# A Helical Minibinder for an Endonuclease

Target endonuclease: MPDFVLIKKDGSKMYLELKGRFTASDRVKMKRIKKCYPTLDIRMVFQMGTNRITKVSKTTYMQWCAKEGILAYDCKGKPAHIPTEWLEELR

Starting binder, 84 residues: SLKKKLLKAHKKIVKDYAKELAKIAEKKAKEGMSYEDVKKEAKKAVKKSKKEARKEIGGKDRELLNFTLFTLGIMLNIFLILMQ

A model of the two together, with the target as the first chain:
Amino acid sequence: MPDFVLIKKDGSKMYLELKGRFTASDRVKMKRIKKCYPTLDIRMVFQMGTNRITKVSKTTYMQWCAKEGILAYDCKGKPAHIPTEWLEELR
Amino acid sequence: SLKKKLLKAHKKIVKDYAKELAKIAEKKAKEGMSYEDVKKEAKKAVKKSKKEARKEIGGKDRELLNFTLFTLGIMLNIFLILMQ
């Protein structure tokens, strides 16, 4: 279940997943969601999106989401926030 | 297990803060609070929730504590924008 279900101005839903760690299990889940529900508006919010997906990988959480076509935002360890552009979509 | 108990604490703390925000929103609607007063009350409530998180989770699971604090911060951020 996503951490937030928000109602956009047009009445449709925006789903936010908040992550500290973004595990292999999390990544499998996100791939399945995008495959099964390609029009679902689900977005990631990371505490530190520059963390690598595995110890040996060069791929960051943000890069992985970009490759998979998943909207993501990196708070970069700064105070928790959502990008203004996303908030302007809400009602 | 300890992990399950800490996850329950996380969920309760987040839920309790959501209730406090709802009370503030209701008060604004009924009594005409200024945005500045809404902000002051929401920030006061988040400090209380963060203190509870440090008490219940702090020292036992640093990663879960940090995630709880992060979640509360996102809740405050979203709330303040919507109340503006």

The site on the target combined nonpolar strand residues (Phe4, Leu6 and Leu18), loops bearing Arg21, Gln47, Cys75 and Ala80 to Ile82, and the helical residue Leu87. The binder laid its third helix across this surface. All structures and binding effects described here were computed, not measured. Each design was made from, and compared with, the best one so far, called the working design.

## The middle of helix 3 and the Arg21 edge

When Phe70Met/Ile74Leu was introduced into the starting binder, predicted binding was greatly weakened. Binder Phe70 had rested against target Gln47, Cys75 and Ala80, and binder Ile74 against target Phe4, Leu18 and Ala80 to Ile82. The variant could not be placed reliably. Both replacements were nonpolar, which suggested that shape mattered as well, though their effects could not be separated.

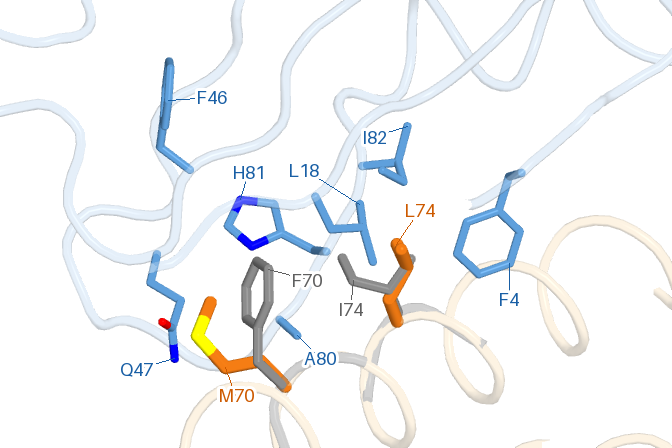
Phe70Met/Ile74Leu laid onto the earlier pose near target Phe4, Leu18, Gln47 and Ala80, with old side chains gray, new ones orange and target residues blue. Here and below, any dashes link polar atoms that lie close in one sampled model; the discussion ignores those that don't recur across predictions.

Predicted binding by the Asn77His variant resembled that of the starting binder, which was retained. Binder Asn77 had touched target His81 and hydrogen-bonded to the backbone of Ile82. Histidine kept the His81 contact without the hydrogen bond, so that bond appeared dispensable in this setting.

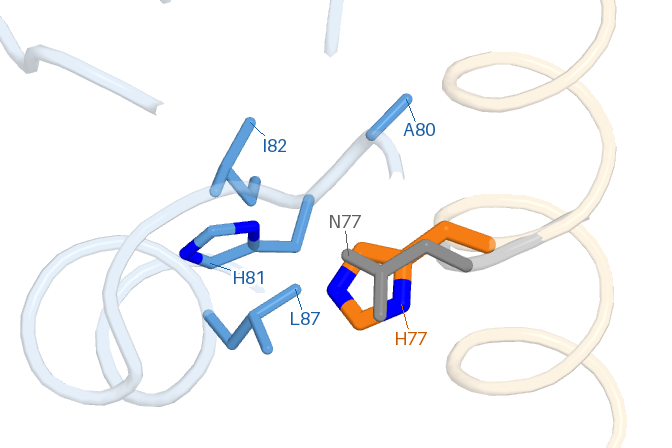
Asn77His beside target Ala80, His81, Ile82 and Leu87.

The Glu63Arg/Asn77Ile variant, set against the working design, was a far weaker binder in the prediction. It replaced the glutamate that formed a salt bridge with target Arg21, along with the amide that bonded to the target's Ile82 backbone. No dependable complex emerged. Charge repulsion, a poorly fitting isoleucine or both could have been responsible.

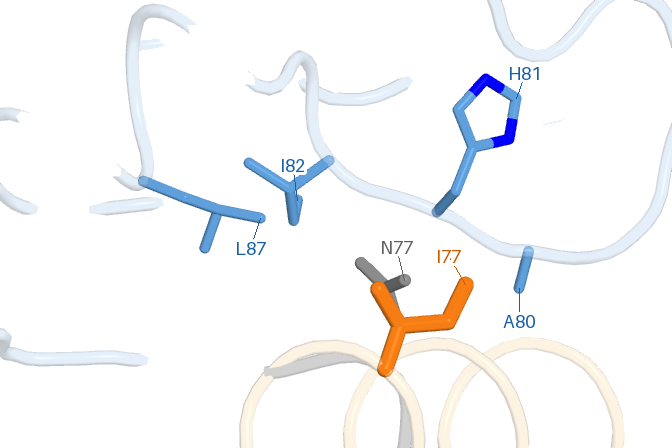
Asn77Ile laid onto the earlier pose beside target His81, Ile82 and Leu87.

The computed affinity conferred by Ile74Tyr fell far below that of the working design. Isoleucine had nestled between target Phe4, Leu18 and the Ala80 to Ile82 loop. A long aromatic side chain with a hydroxyl probably suited that space poorly, although the variant's position was too uncertain to assign contacts.

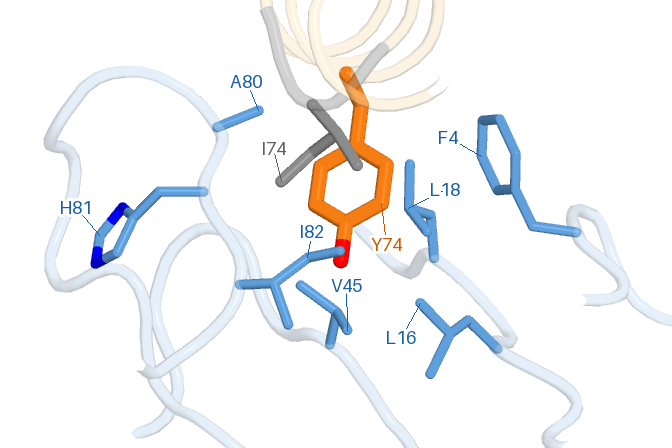
Ile74Tyr among target Phe4, Leu16, Leu18, Val45 and Ile82.

Taken alone, Phe70Asp was expected to make binding much weaker. The ring that had covered target Gln47, Cys75 and Ala80 gave way to a short carboxylate, and no clear binding mode remained. Lost nonpolar surface and the cost of burying a charge were both plausible causes.

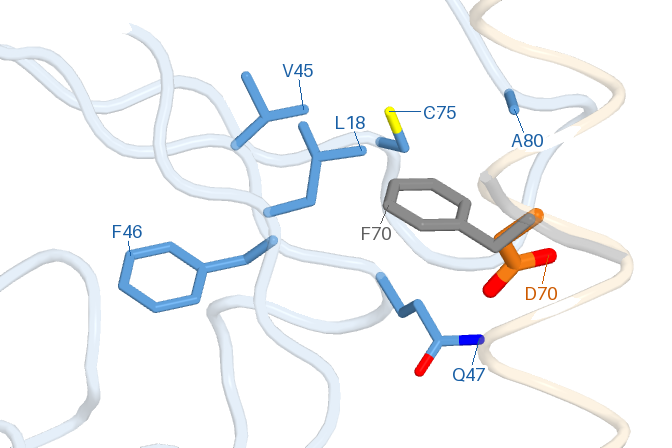
Phe70Asp laid onto the earlier pose near target Leu18, Gln47, Cys75 and Ala80.

When Gly73Ile was introduced, modelled binding dropped sharply. Binder Gly73 had only grazed target Ala80, and the variant had no trustworthy placement. Isoleucine branches right beside the backbone, so it may have hindered the helix's approach to the loop.

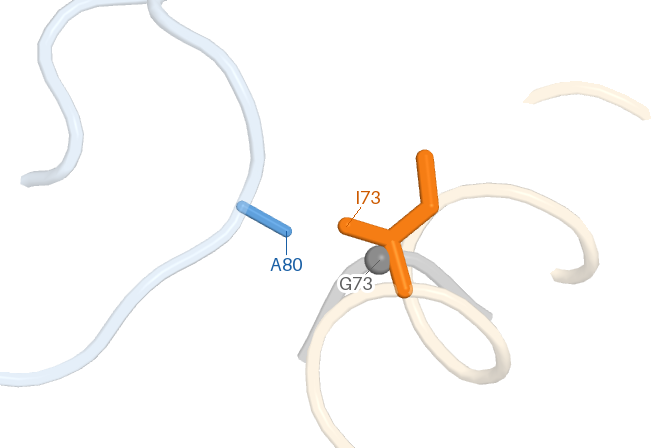
Gly73Ile opposite target Ala80.

Predicted binding by the Asn77Gln variant surpassed that of the starting binder, and it became the working design. Glutamine preserved the contact with target His81 and the hydrogen bond to the Ile82 backbone while also reaching Leu87. Its extra methylene apparently added packing without sacrificing the amide's polar interaction.

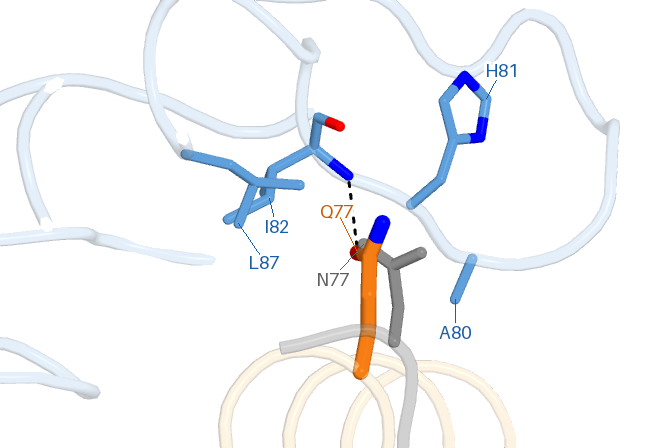
Asn77Gln with target Ala80, His81, Ile82 and Leu87.

The Phe70Met variant, set against this new working design, was computed to be a much weaker binder. Binder Phe70 had by now engaged target Leu18 and Val45 as well as Gln47, Cys75 and Ala80, whereas methionine left the complex poorly defined. A flexible nonpolar chain seemed unable to replace the broad, rigid ring.

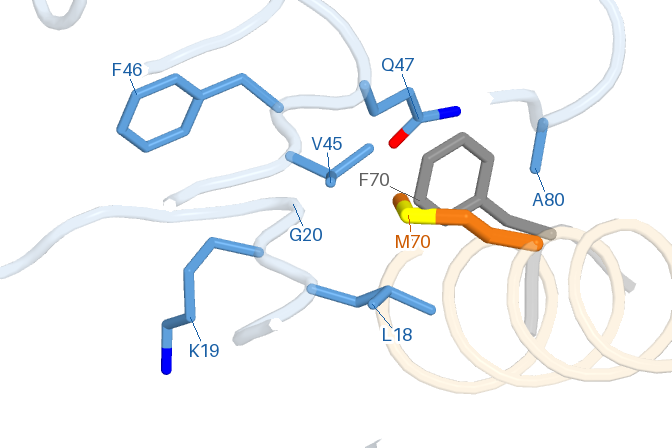
Phe70Met near target Leu18, Val45, Gln47 and Ala80.

The predicted affinity with Gln77Gly trailed that of the working design by a wide margin. Glycine removed the side chain that had met target His81, Ile82 and Leu87, and the binder could no longer be positioned with confidence. Lost packing and glycine's low helix propensity may both have contributed.

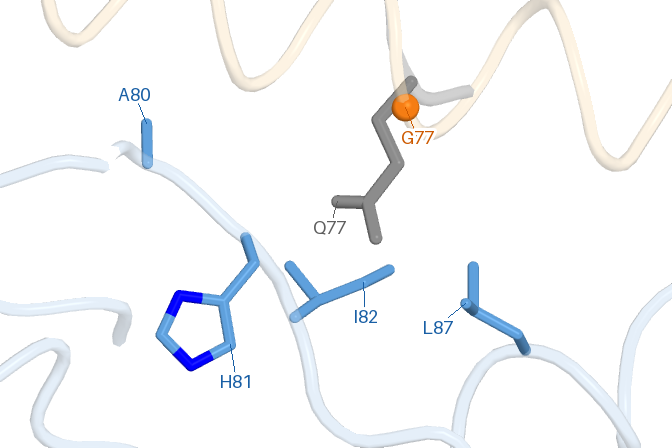
Gln77Gly facing target His81, Ile82 and Leu87.

## Helix 1, behind the interface

On its own, His10Arg was predicted to tighten binding, and it was carried forward. Neither residue at this position in the binder's first helix made lasting contact with the target, so the contacts did not explain the gain.

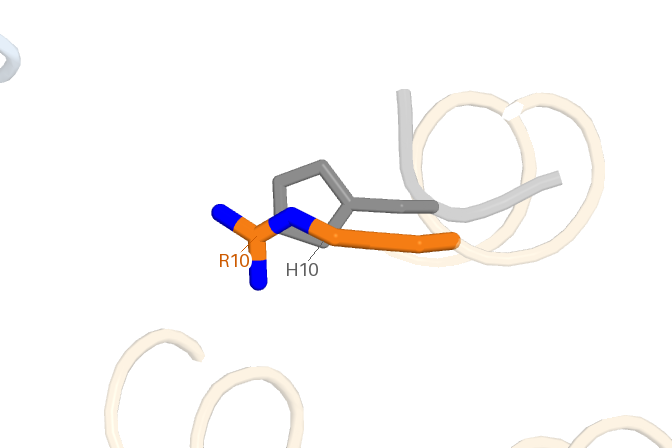
His10Arg, with no target residue close enough to be drawn.

## Along helix 3 to the C-terminal rim

When Glu63Arg/Gln77Val was introduced into the working design, predicted binding was severely weakened. Binder Arg63 still lay against target Arg21, but neighboring positive charges replaced the salt bridge. Binder Val77 merely brushed target Ala80 and Leu87, giving up the His81 packing and the Ile82 hydrogen bond. Either substitution could have accounted for the loss.

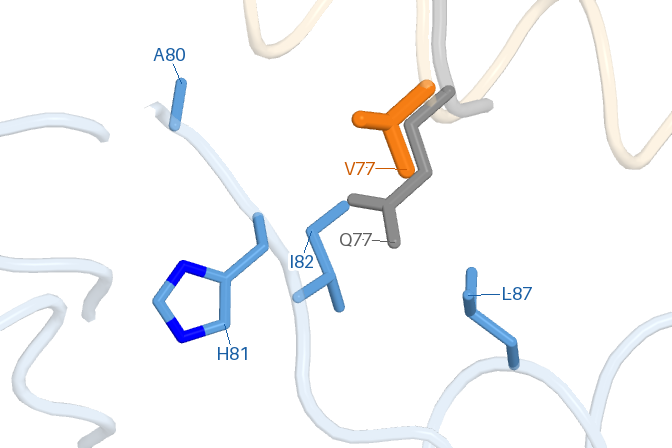
Gln77Val beside target Ala80, His81, Ile82 and Leu87.

Modelled binding by the Leu82Glu variant trailed that of the working design. Binder Leu82 had made no persistent target contact, and glutamate only skimmed target Leu6. A charge beside this nonpolar residue may have been unfavorable, but so faint a contact was weak evidence.

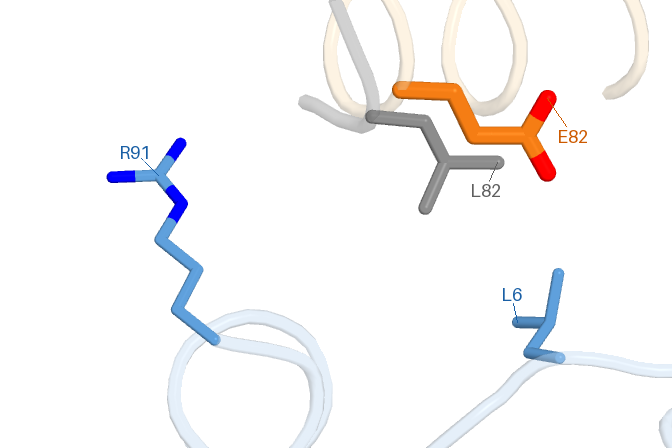
Leu82Glu near target Leu6 and Arg91.

The Ile74His variant was a far weaker predicted binder than the working design. Histidine kept the contacts with target Phe4, Leu18, Ala80 and His81, and even added a hydrogen bond to the His81 backbone. However, binder Phe70 lost target Val45, and binder Gln77 lost its bond to target Ile82. A polar ring in this nonpolar space apparently cost more, through burial and disturbed neighbors, than its hydrogen bond repaid.

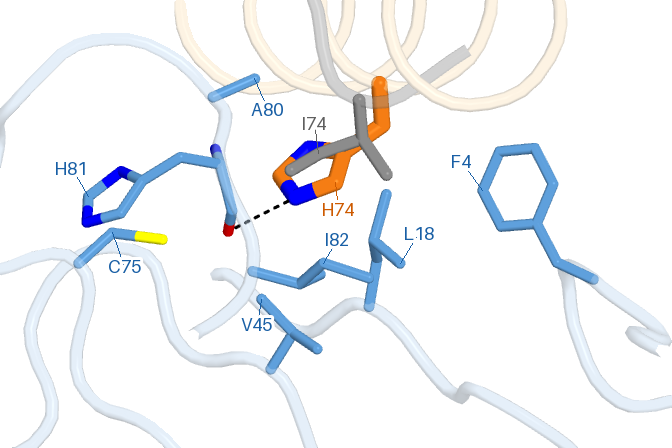
Ile74His among target Phe4, Leu18, Ala80, His81 and Ile82.

The computed affinity conferred by Val14Ile/Ile81Tyr far exceeded that of the working design, and both substitutions were kept. Binder position 14, in helix 1, had no stable target contact before or after. Binder Tyr81 leaned on target Leu87 as isoleucine had, while binder Leu82 gained a contact with target Leu90. The helix end may have settled more snugly, but neither substitution could be credited alone.

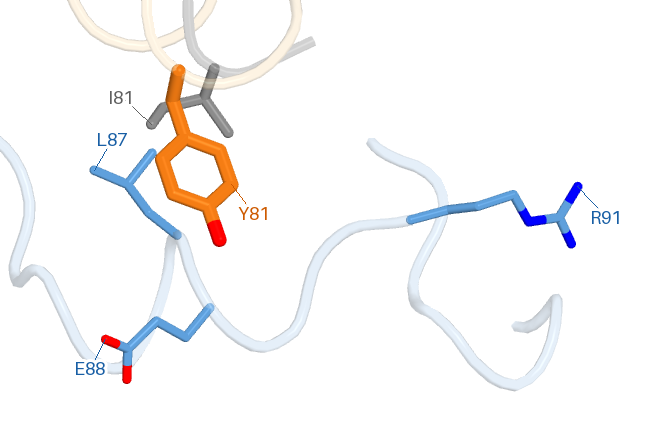
Ile81Tyr beside target Leu87, Glu88 and Arg91.

Taken alone, Tyr81Gly was expected to leave binding about as tight as before, and tyrosine stayed. Glycine gave up the contact with target Leu87 at little apparent cost. This suggested that the aromatic ring was not needed to sustain the preceding gain.

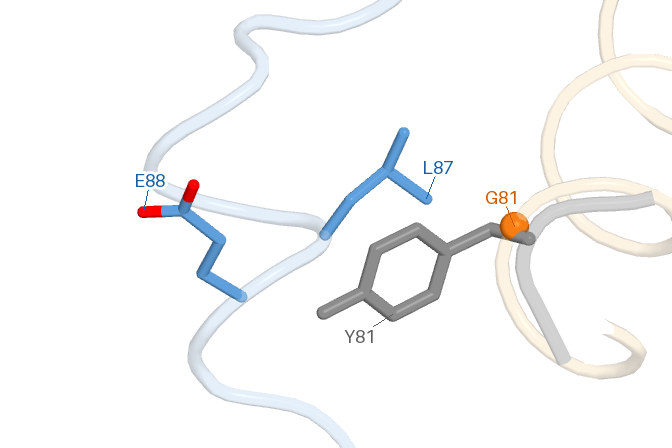
Tyr81Gly next to target Leu87 and Glu88.

When Gly73His was introduced, predicted binding was essentially unchanged, and the substitution was not adopted. Histidine, like glycine, only grazed target Ala80, while binder Tyr81 gained a hydrogen bond to the target's Leu87 backbone. Size alone therefore seemed not to explain the Gly73Ile result; isoleucine's branching or nonpolar character was a likelier cause.

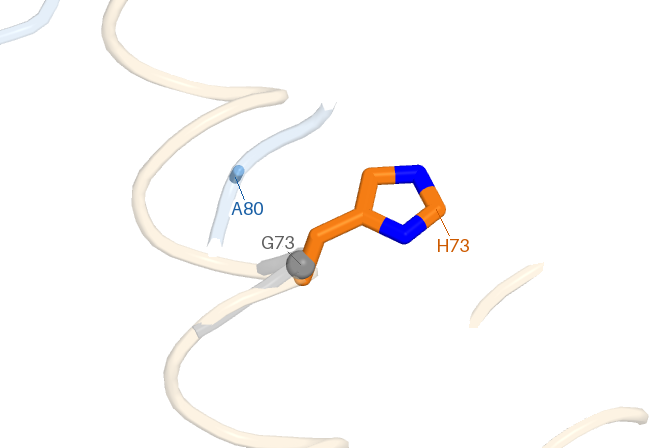
Gly73His opposite target Ala80.

## The interface as a whole

The best design overall carried His10Arg/Val14Ile/Asn77Gln/Ile81Tyr. Its interface was modelled with confidence, and it was predicted to bind far better than the starting binder.

Final sequence: SLKKKLLKARKKIIKDYAKELAKIAEKKAKEGMSYEDVKKEAKKAVKKSKKEARKEIGGKDRELLNFTLFTLGIMLQIFLYLMQ

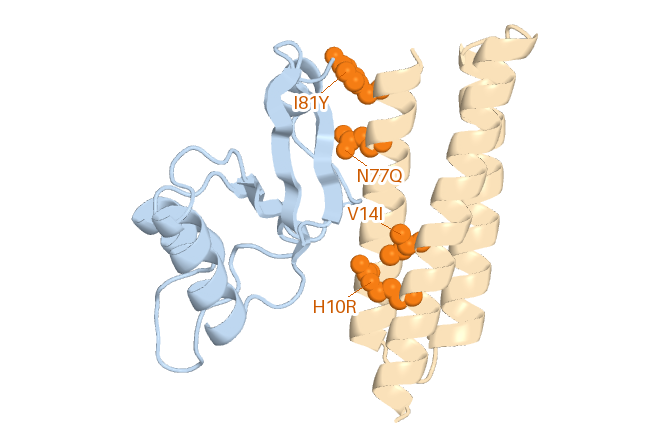
The whole final complex, with the target pale blue, the binder pale orange and the side chains that differ from the start as orange spheres.

The predictions favored a helix with a closely fitted nonpolar center: an aromatic Phe70 against target Leu18, Val45 and Cys75, and a branched Ile74 between target Phe4, Leu18 and the Ala80 to Ile82 loop. Binder Phe67, Thr71, Met75 and Ile78 extended this surface, and Asn66 made a backbone hydrogen bond with target Gln47, though none of these was varied. At binder position 77, glutamine did best, combining packing with a hydrogen bond to the target's Ile82 backbone.

At the edges, the predictions favored leucine over glutamate at binder position 82 and were consistent with an acidic residue at 63 facing target Arg21, although that position was never changed alone. Position 81 was tolerant, and helix 1 mattered despite lying off the interface, with arginine preferred at 10. The residues to avoid were methionine or aspartate at binder position 70, isoleucine at 73, tyrosine or histidine at 74, and glycine at 77.